Scientist: The surface this nanobody covers is made of helical residues, neighboring loops and a short stretch of strand on a DUF1365 family protein from Gammaproteobacteria.

The target sequence is: MISGIYQGSVRHRRFSPVDHKFTYSLYMLAIDLDETDSVLSQSWVLGHKWFNPLRIKRNDHFKNSALSFKQTVIEQVNTLTDSPLHIEQTRVVMVSQARCFGLYFSPANFYFCYAKNADGHEACQYMLAEVSNTPWNQKHYYLIDLDRTKRNEPLINKKVFHVSPFMQMEMEYRWKITPPKNNLLVHIENWPLHNSPSTGQIDKVFDATVALKKVPITHRNLVKLIMTTPVMTAKIFAGIYWQALKLFIKRVPFIGHPESK

The starting nanobody is: ELQLVESGGGLVQAGGSLTVSCAASGFTSSYVLMGWSRQAPGKERELVAGILKSGYTFYADTVKGRFTISRDNAKNTLYLQMNSLKPEDTAMYYCARKENRNPFFLFDFDYWGQGTQVTVSG

Structure prediction before any mutation:
């Protein structure tokens, strides 16, 4: 089963405007959207219902879509590429945190899209990254083409969030990705598009690394997961608010939520 | 600036058919998705049909097999053919357009029309 529990660490490093490092342990569920019934039959701990300790709630993902979950992911991908996916030839693996005891907090979700080539072998063509801007809970979508020839070129995107209430920058995103198998790696670096002319210093704005190892979805492993999940979710939530407080204390003006992106 | 103008709404008996259209005018850029959404009184707006730039079409389950979305790119016009209409299809129908390469949700459309009323009696 490609579906699994992925456990490990996340490291965030911000280098500008203020140097800051944050590391924490977390889990994510990788769920093949074609295996959902098989995955949910493993244990009562993981399900669709309000009484399941871990819940895959459809409206936590692409709220207000009239389309099926898999179809919504595929069409979201297709709005960001000139090489569209076809649902009949595509396998989608969602990598997300589940709703735990009624609390849902997943600041980044990943959707790995596997397409069959001409000889019938599947290759991971795309990763769709869904990134949330907490506390405003705005979502932005990045599409990463996993073609090997394109991995050697930086993916240049305009900044889709404000870095801070008073700074906007054109940013270059550089990605290093290992699709979920025994391990999952998602590494992102943000670089300014215009180098500082006078420094030989590191000009990276931030990086983030998610490095996780697969554990099978079983009743035993799901029980172990819920014994740790409330503490880990609380740590993540507190960490986000602590970072917001630090920015406020450092006299960074908080102008309010931007209305346009 | 792009404007979307719907037309073709009206009153029709249950079981009947109606075609609504949406003309785009003004400066147009590349789009990735066009669609039809509807909003009945007291309900949330819902997407009923969409068509990608590639020509791929998709439908909400409530209208699948009864509604057909099509387009004429030369005229910048989007159509929705509605057959076997039911009283539950009564709503204001909105044309919507998603522009290329923006990082927002698929159904967070960039442009909306003013809507055309479709009323199904019976």
């Amino acid at each position: 089963m490609i579906s699994g529990i992925y456990q490990g660490s996340v490291r965030h490093r911000r280098f500008s405007p203020v140097d800051h490092k944050f590391t924490y342990s977390l889990y994510m569920l990788a769920i093949d959207l074609d295996e959902t019934d098989s995955v949910l039959s493993q244990s009562w701990v993981l399900g669709h219902k309000w009484f399941n300790p871990l819940r895959i709630k459809r409206n936590d993902h692409f709220k207000n879509s009239a389309l099926s979950f898999k179809q919504t992911v595929i069409e979201q991908v297709n709005t960001l590429t000139d090489s569209p996916l076809h649902i009949e030839q595509t396998r989608v693996v969602m990598v997300s945190q589940a709703r735990c005891f009624g609390l849902y907090f997943s600041p980044a979700n990943f959707y790995f899209c596997y397409a069959k080539n001409a000889d019938g072998h599947e290759a991971c063509q795309y990763m769709l990254a869904e990134v949330s801007n907490t506390p405003w809970n705005q979502k932005h979508y990045y599409l990463i083409d996993l073609d090997r020839t394109k991995r050697n070129e930086p993916l240049i995107n305009k900044k889709v969030f404000h870095v801070s209430p008073f700074m906007q920058m054109e940013m270059e995103y550089r990605w290093k990705i290992t699709p979920p198998k025994n391990n999952l790696l998602v590494h992102i670096e943000n670089w300014p598009l215009h180098n500082s002319p006078s420094t030989g210093q590191i000009d990276k704005v931030f990086d983030a690394t998610v490095a996780l190892k697969k554990v099978p979805i079983t009743h035993r492993n799901l029980v172990k997961l819920i014994m740790t999940t409330p503490v880990m979710t609380a740590k993540i939530f507190a960490g986000i608010y602590w970072q917001a407080l630090k920015l406020f204390i450092k006299r960074v003006p908080f102008i309010g939520h931007p209305e346009s992106k | 600036e792009l404007q979307l103008v719907e037309s073709g709404g009206g009153l029709v008996q249950a079981g009947g058919s109606l075609t609504v259209s949406c003309a785009a005018s003004g400066f147009t850029s590349s789009y990735v998705l066009m669609g039809w959404s509807r909003q009945a009184p007291g309900k949330e707006r819902e997407l009923v049909a969409g068509i990608l730039k590639s020509g791929y079409t998709f439908y909400a389950d409530t209208v699948k097999g009864r509604f057909t979305i099509s387009r004429d790119n030369a005229k910048n016009t989007l159509y929705l053919q509605m057959n076997s209409l039911k009283p539950e299809d009564t709503a204001m129908y909105y044309c919507a357009r998603k522009e290329n390469r923006n990082p927002f949700f698929l159904f967070d459309f960039d442009y909306w029309g003013q809507g055309t009323q479709v009323t199904v009696s019976g």

How should I read the comparisons?

Colleague: All structures and binding effects here are computed, and none is measured. Numbering runs sequentially along each chain, without an antibody scheme.

Scientist: The first step is F to V at position 105, in the binder's CDR3. The phenylalanine rests against target F62, T72 and Y141. What happens?

Colleague: Predicted binding is far weaker, so the start remains the running best. The variant has no reliable placement on the target. Short, branched valine probably cannot reach across the space the ring fills.

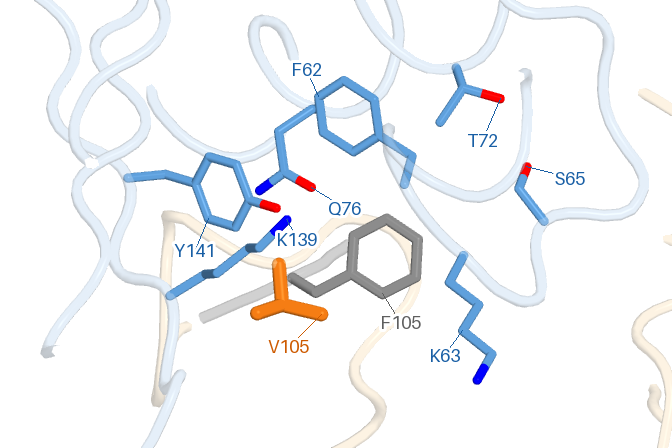
F to V at position 105, overlaid on the earlier pose, with the old side chain gray, the new one orange and target residues including F62, T72 and Y141 blue. Here and below, any dashes link polar atoms that lie close in one sampled model; the text follows the consensus of the predictions, so the two can differ.

Scientist: What about L to K at position 106? This CDR3 leucine lies against target E75, Q76 and T79, and its backbone hydrogen bonds to Q76.

Colleague: That is expected to hurt greatly, and leucine stays. No dependable pose emerges. Despite the nearby acidic E75, the likely problem is burying a charge where a nonpolar side chain covers the helix.

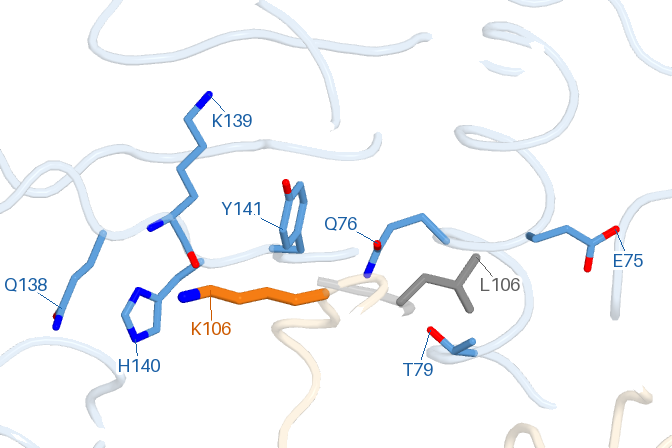
L to K at position 106, overlaid on the earlier pose beside target E75, Q76 and T79.

Scientist: And F to Q at position 104? The CDR3 phenylalanine touches target H140, with a backbone hydrogen bond to Q76.

Colleague: It is predicted to improve binding and becomes the running best. Glutamine keeps the backbone bond and gives up the H140 packing. A polar group may suit this spot, but the contacts don't explain the gain.

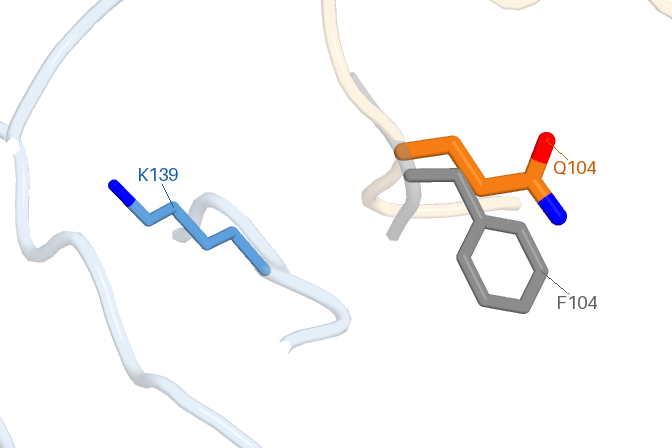
F to Q at position 104 near target K139, with the old binder overlaid on the new pose.

Scientist: In CDR2, take S to N at position 54, where serine only grazes target P84.

Colleague: This outperforms the running best in silico and is carried forward with Q104. Asparagine merely brushes target D82 and P84. Elsewhere, binder E46 and A60 meet target A66, and R101 gains a hydrogen bond to the target's T81 backbone, while L106 loses target T79. The benefit may come indirectly, from how the binder sits.

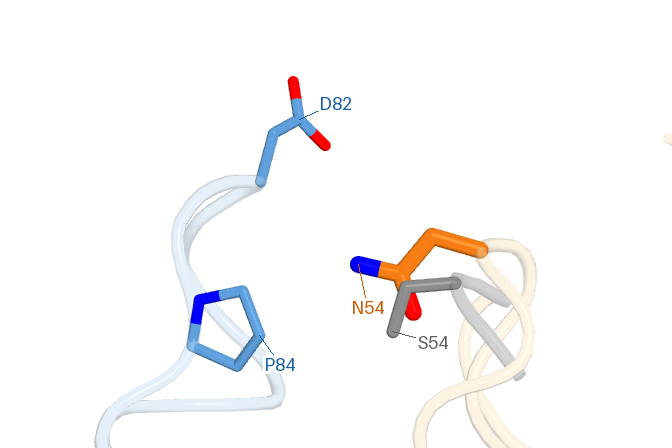
S to N at position 54, beside target D82 and P84.

Scientist: This step combines Y to R at position 56, R to S at position 101 and F to D at position 107. In CDR2, Y56 hydrogen bonds to target E75 and touches H86. In CDR3, R101 contacts target L80 and T81 and forms a salt bridge with D82, while F107 covers target S65 and L67.

Colleague: Together they are predicted to destabilize the complex severely and are dropped. There is no convincing bound arrangement. Losing two rings and a salt bridge could explain that, though no single edit can be blamed.

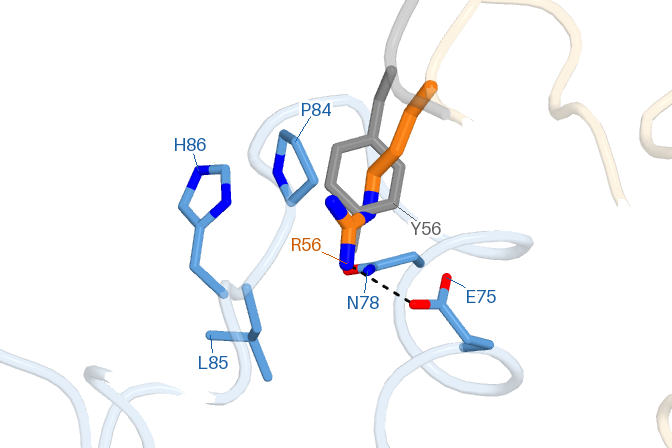
Y to R at position 56, near target E75, N78 and H86.

Scientist: How does F to N at position 105 fare, replacing the ring against target F62, T72 and Y141?

Colleague: It underperforms in silico by a wide margin. Asparagine only skims target Q76 and Y141. Binder F107 picks up target T72, but R101 loses its L80 and T81 contacts. Like valine, asparagine may be too short.

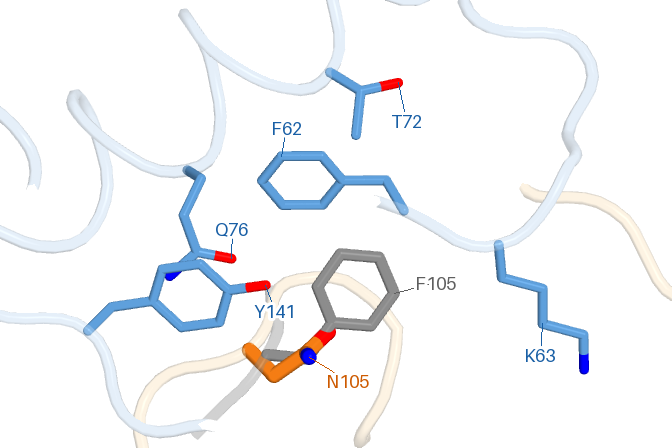
F to N at position 105, among target F62, T72, Q76 and Y141.

Scientist: Consider Y to S at position 56, F to I at position 105 and F to D at position 107. Those rings meet the target at E75 and H86, at F62, T72 and Y141, and at S65 and L67, respectively.

Colleague: Predicted binding is much weaker, and the running best stands. The variant cannot be placed with confidence, plausibly because so much packing disappears at once.

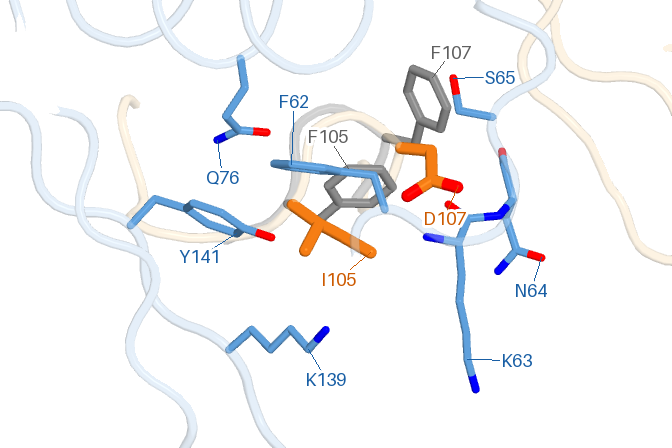
F to I at position 105 and F to D at position 107, near target F62, S65 and Y141.

Scientist: Within CDR2, what of Y to E at position 56, F to Y at position 58 and Y to W at position 59? Y56 bonds to target E75, F58 leans on target L67 and E75, and the Y59 backbone bonds to target Q71.

Colleague: The set is expected to hurt badly and is not kept. Its pose is unresolved. Glutamate might repel target E75, but that edit is not isolated.

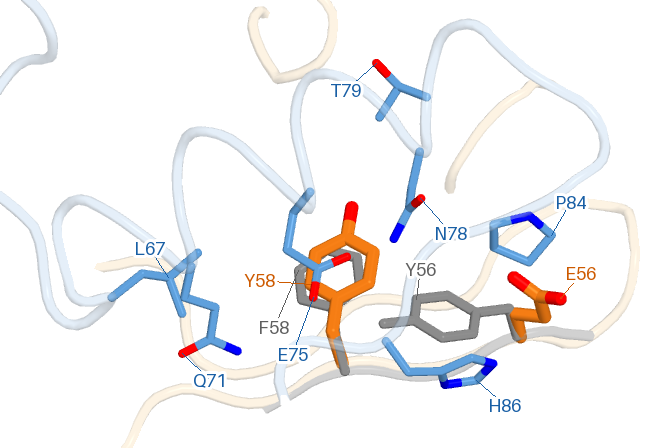
Y to E at position 56 and F to Y at position 58, overlaid on the earlier pose near target L67, Q71 and E75.

Scientist: Suppose the edit is R to P at position 101, where arginine engages target L80, T81 and D82.

Colleague: That is predicted to impair binding sharply. Proline makes no lasting target contact. Binder P103 loses target H140 and Y142, and F107 loses S65, although L106 regains T79. Besides removing the salt bridge, proline may bend CDR3 unfavorably.

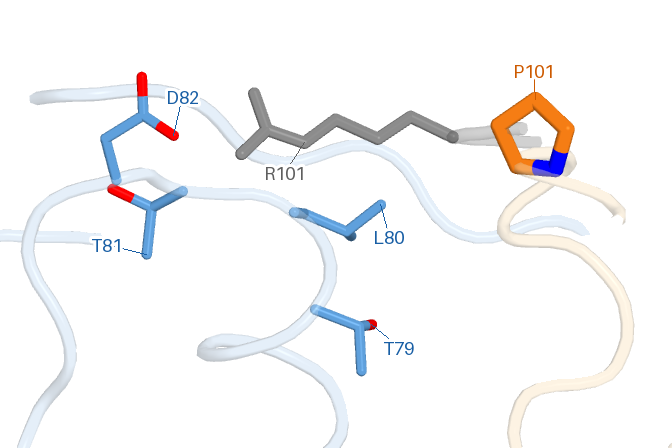
R to P at position 101, beside target L80, T81 and D82.

Scientist: What does Y to S at position 56 do alone, given the tyrosine's contacts with target E75 and H86?

Colleague: Predicted binding is weaker, so it is set aside. Serine has no consistent partner, and the pose shifts. Binder E46, L52 and F58 lose their packing against target A66, N78 and E75, respectively. Tyrosine seems to help seat this version of the binder.

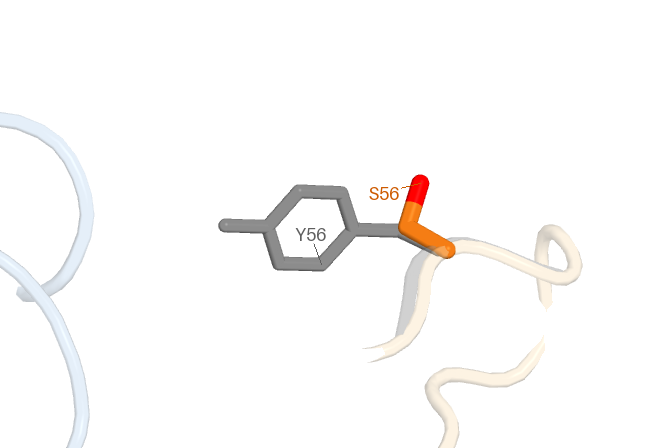
Y to S at position 56, with the old binder overlaid on the new pose.

Scientist: Now take L to G at position 52, Y to F at position 59 and F to R at position 105. In CDR2, L52 touches target N78 and the Y59 backbone bonds to Q71, while F105 sits against target F62, T72 and Y141.

Colleague: This heavily underperforms the running best in silico, and no trustworthy pose results. Glycine may loosen CDR2, and arginine may bring a charge that fits poorly, but their effects cannot be separated.

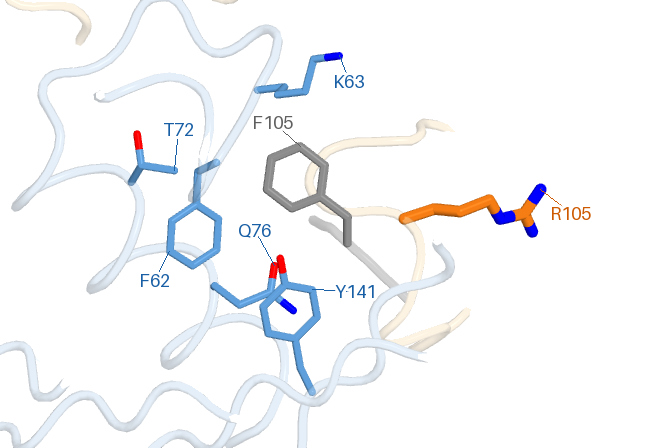
F to R at position 105, among target F62, T72 and Y141.

Scientist: And R to Q at position 101, again replacing the partner of target L80, T81 and D82?

Colleague: It is expected to hurt, so arginine stays. Glutamine finds no stable contact, and both binder P103 and Q104 lose contacts with target H140. Arginine's reach and positive charge probably matter here.

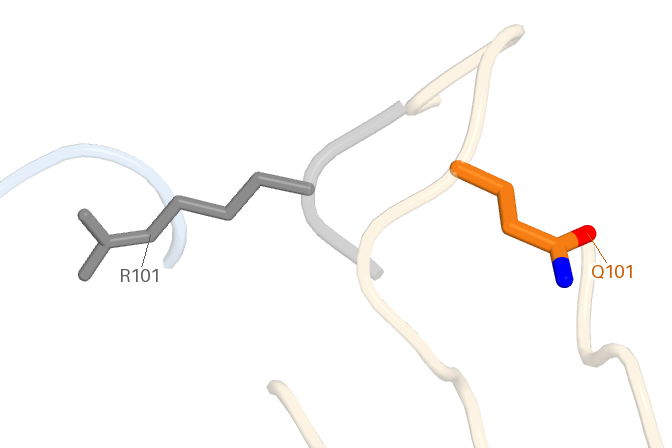
R to Q at position 101, with the old binder overlaid on the new pose.

Scientist: What about Y to A at position 56, F to Q at position 105 and F to M at position 107? The old rings contact target E75 and H86, then F62, T72 and Y141, then S65 and L67.

Colleague: The combination is predicted to stabilize the complex and becomes the running best. A56 has no persistent contact. Q105 lies against target Y141 and hydrogen bonds to it and to the H61 backbone. M107 nestles against target F62, N64 and S65. Glutamine's polar reach and methionine's flexible packing may offset the missing tyrosine, though no edit earns credit alone.

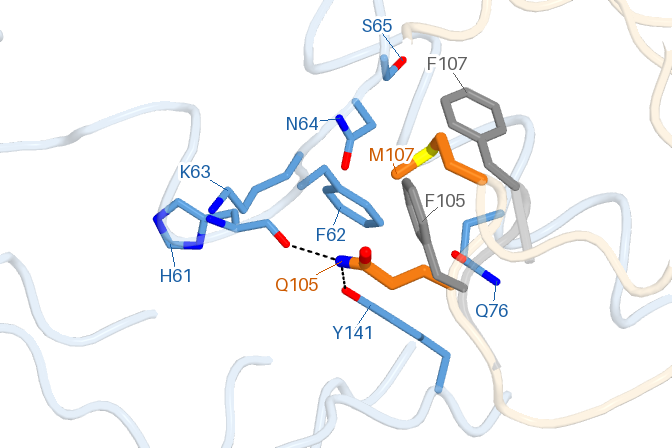
F to Q at position 105 and F to M at position 107, near target H61, F62, N64, S65 and Y141.

Scientist: Then consider R to E at position 101, Q to A at position 104 and Q to N at position 105. R101 pairs with target D82, the Q104 backbone bonds to target Q76, and Q105 bridges target H61 and Y141.

Colleague: Predicted binding is far weaker, and none is kept. E101 holds no steady contact, perhaps repelled by target D82. A104 retains the backbone bond, while the shorter N105 keeps Y141 but loses H61. Binder L52 gains target T79. Charge reversal and lost reach may both contribute.

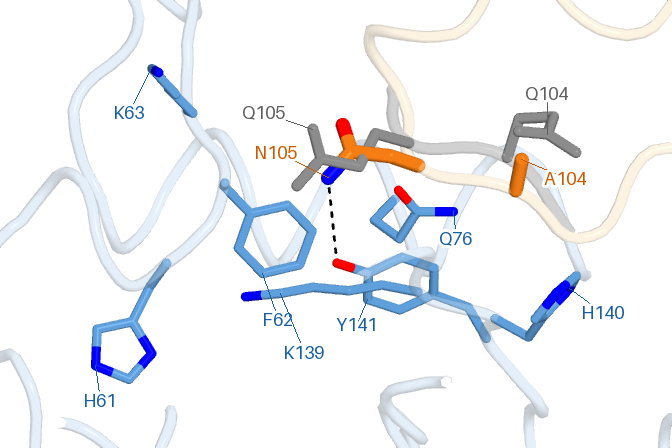
Q to N at position 105 and Q to A at position 104, near target H61, Q76 and Y141.

Scientist: Which design ranks highest overall?

Colleague: The one carrying N54, A56, Q104, Q105 and M107. Its predicted binding is far stronger than the start's, and its interface is modelled with confidence.

Its sequence is: ELQLVESGGGLVQAGGSLTVSCAASGFTSSYVLMGWSRQAPGKERELVAGILKNGATFYADTVKGRFTISRDNAKNTLYLQMNSLKPEDTAMYYCARKENRNPQQLMDFDYWGQGTQVTVSG

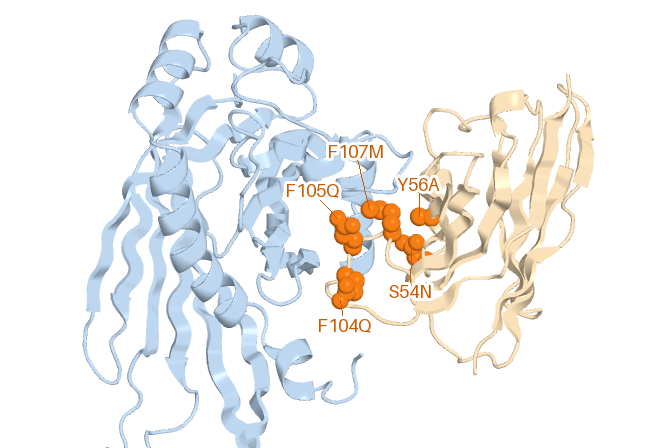
The whole final complex, with the target pale blue, the binder pale orange and side chains that differ from the start as orange spheres.

Scientist: So what does this target want from a binder?

Colleague: The predictions favor an interface led by CDR3: arginine at 101 for target D82, leucine at 106 against the helix, and backbone hydrogen bonds from P103 to target Y141 and from 104 and 106 to target Q76. Position 105 appears to need reach without charge, from phenylalanine or from glutamine accompanied by M107 and A56. Glutamine is favored over phenylalanine at 104, and asparagine over serine at 54. Binder L52 and F58 add packing along the helix, while framework residues 44 to 47 meet the target loop from N64 to A66.

The predictions disfavor replacing R101, lysine at 106, short side chains at 105 and serine alone at 56. Charges at 56 or 107 also look risky, though that evidence comes only from combined edits.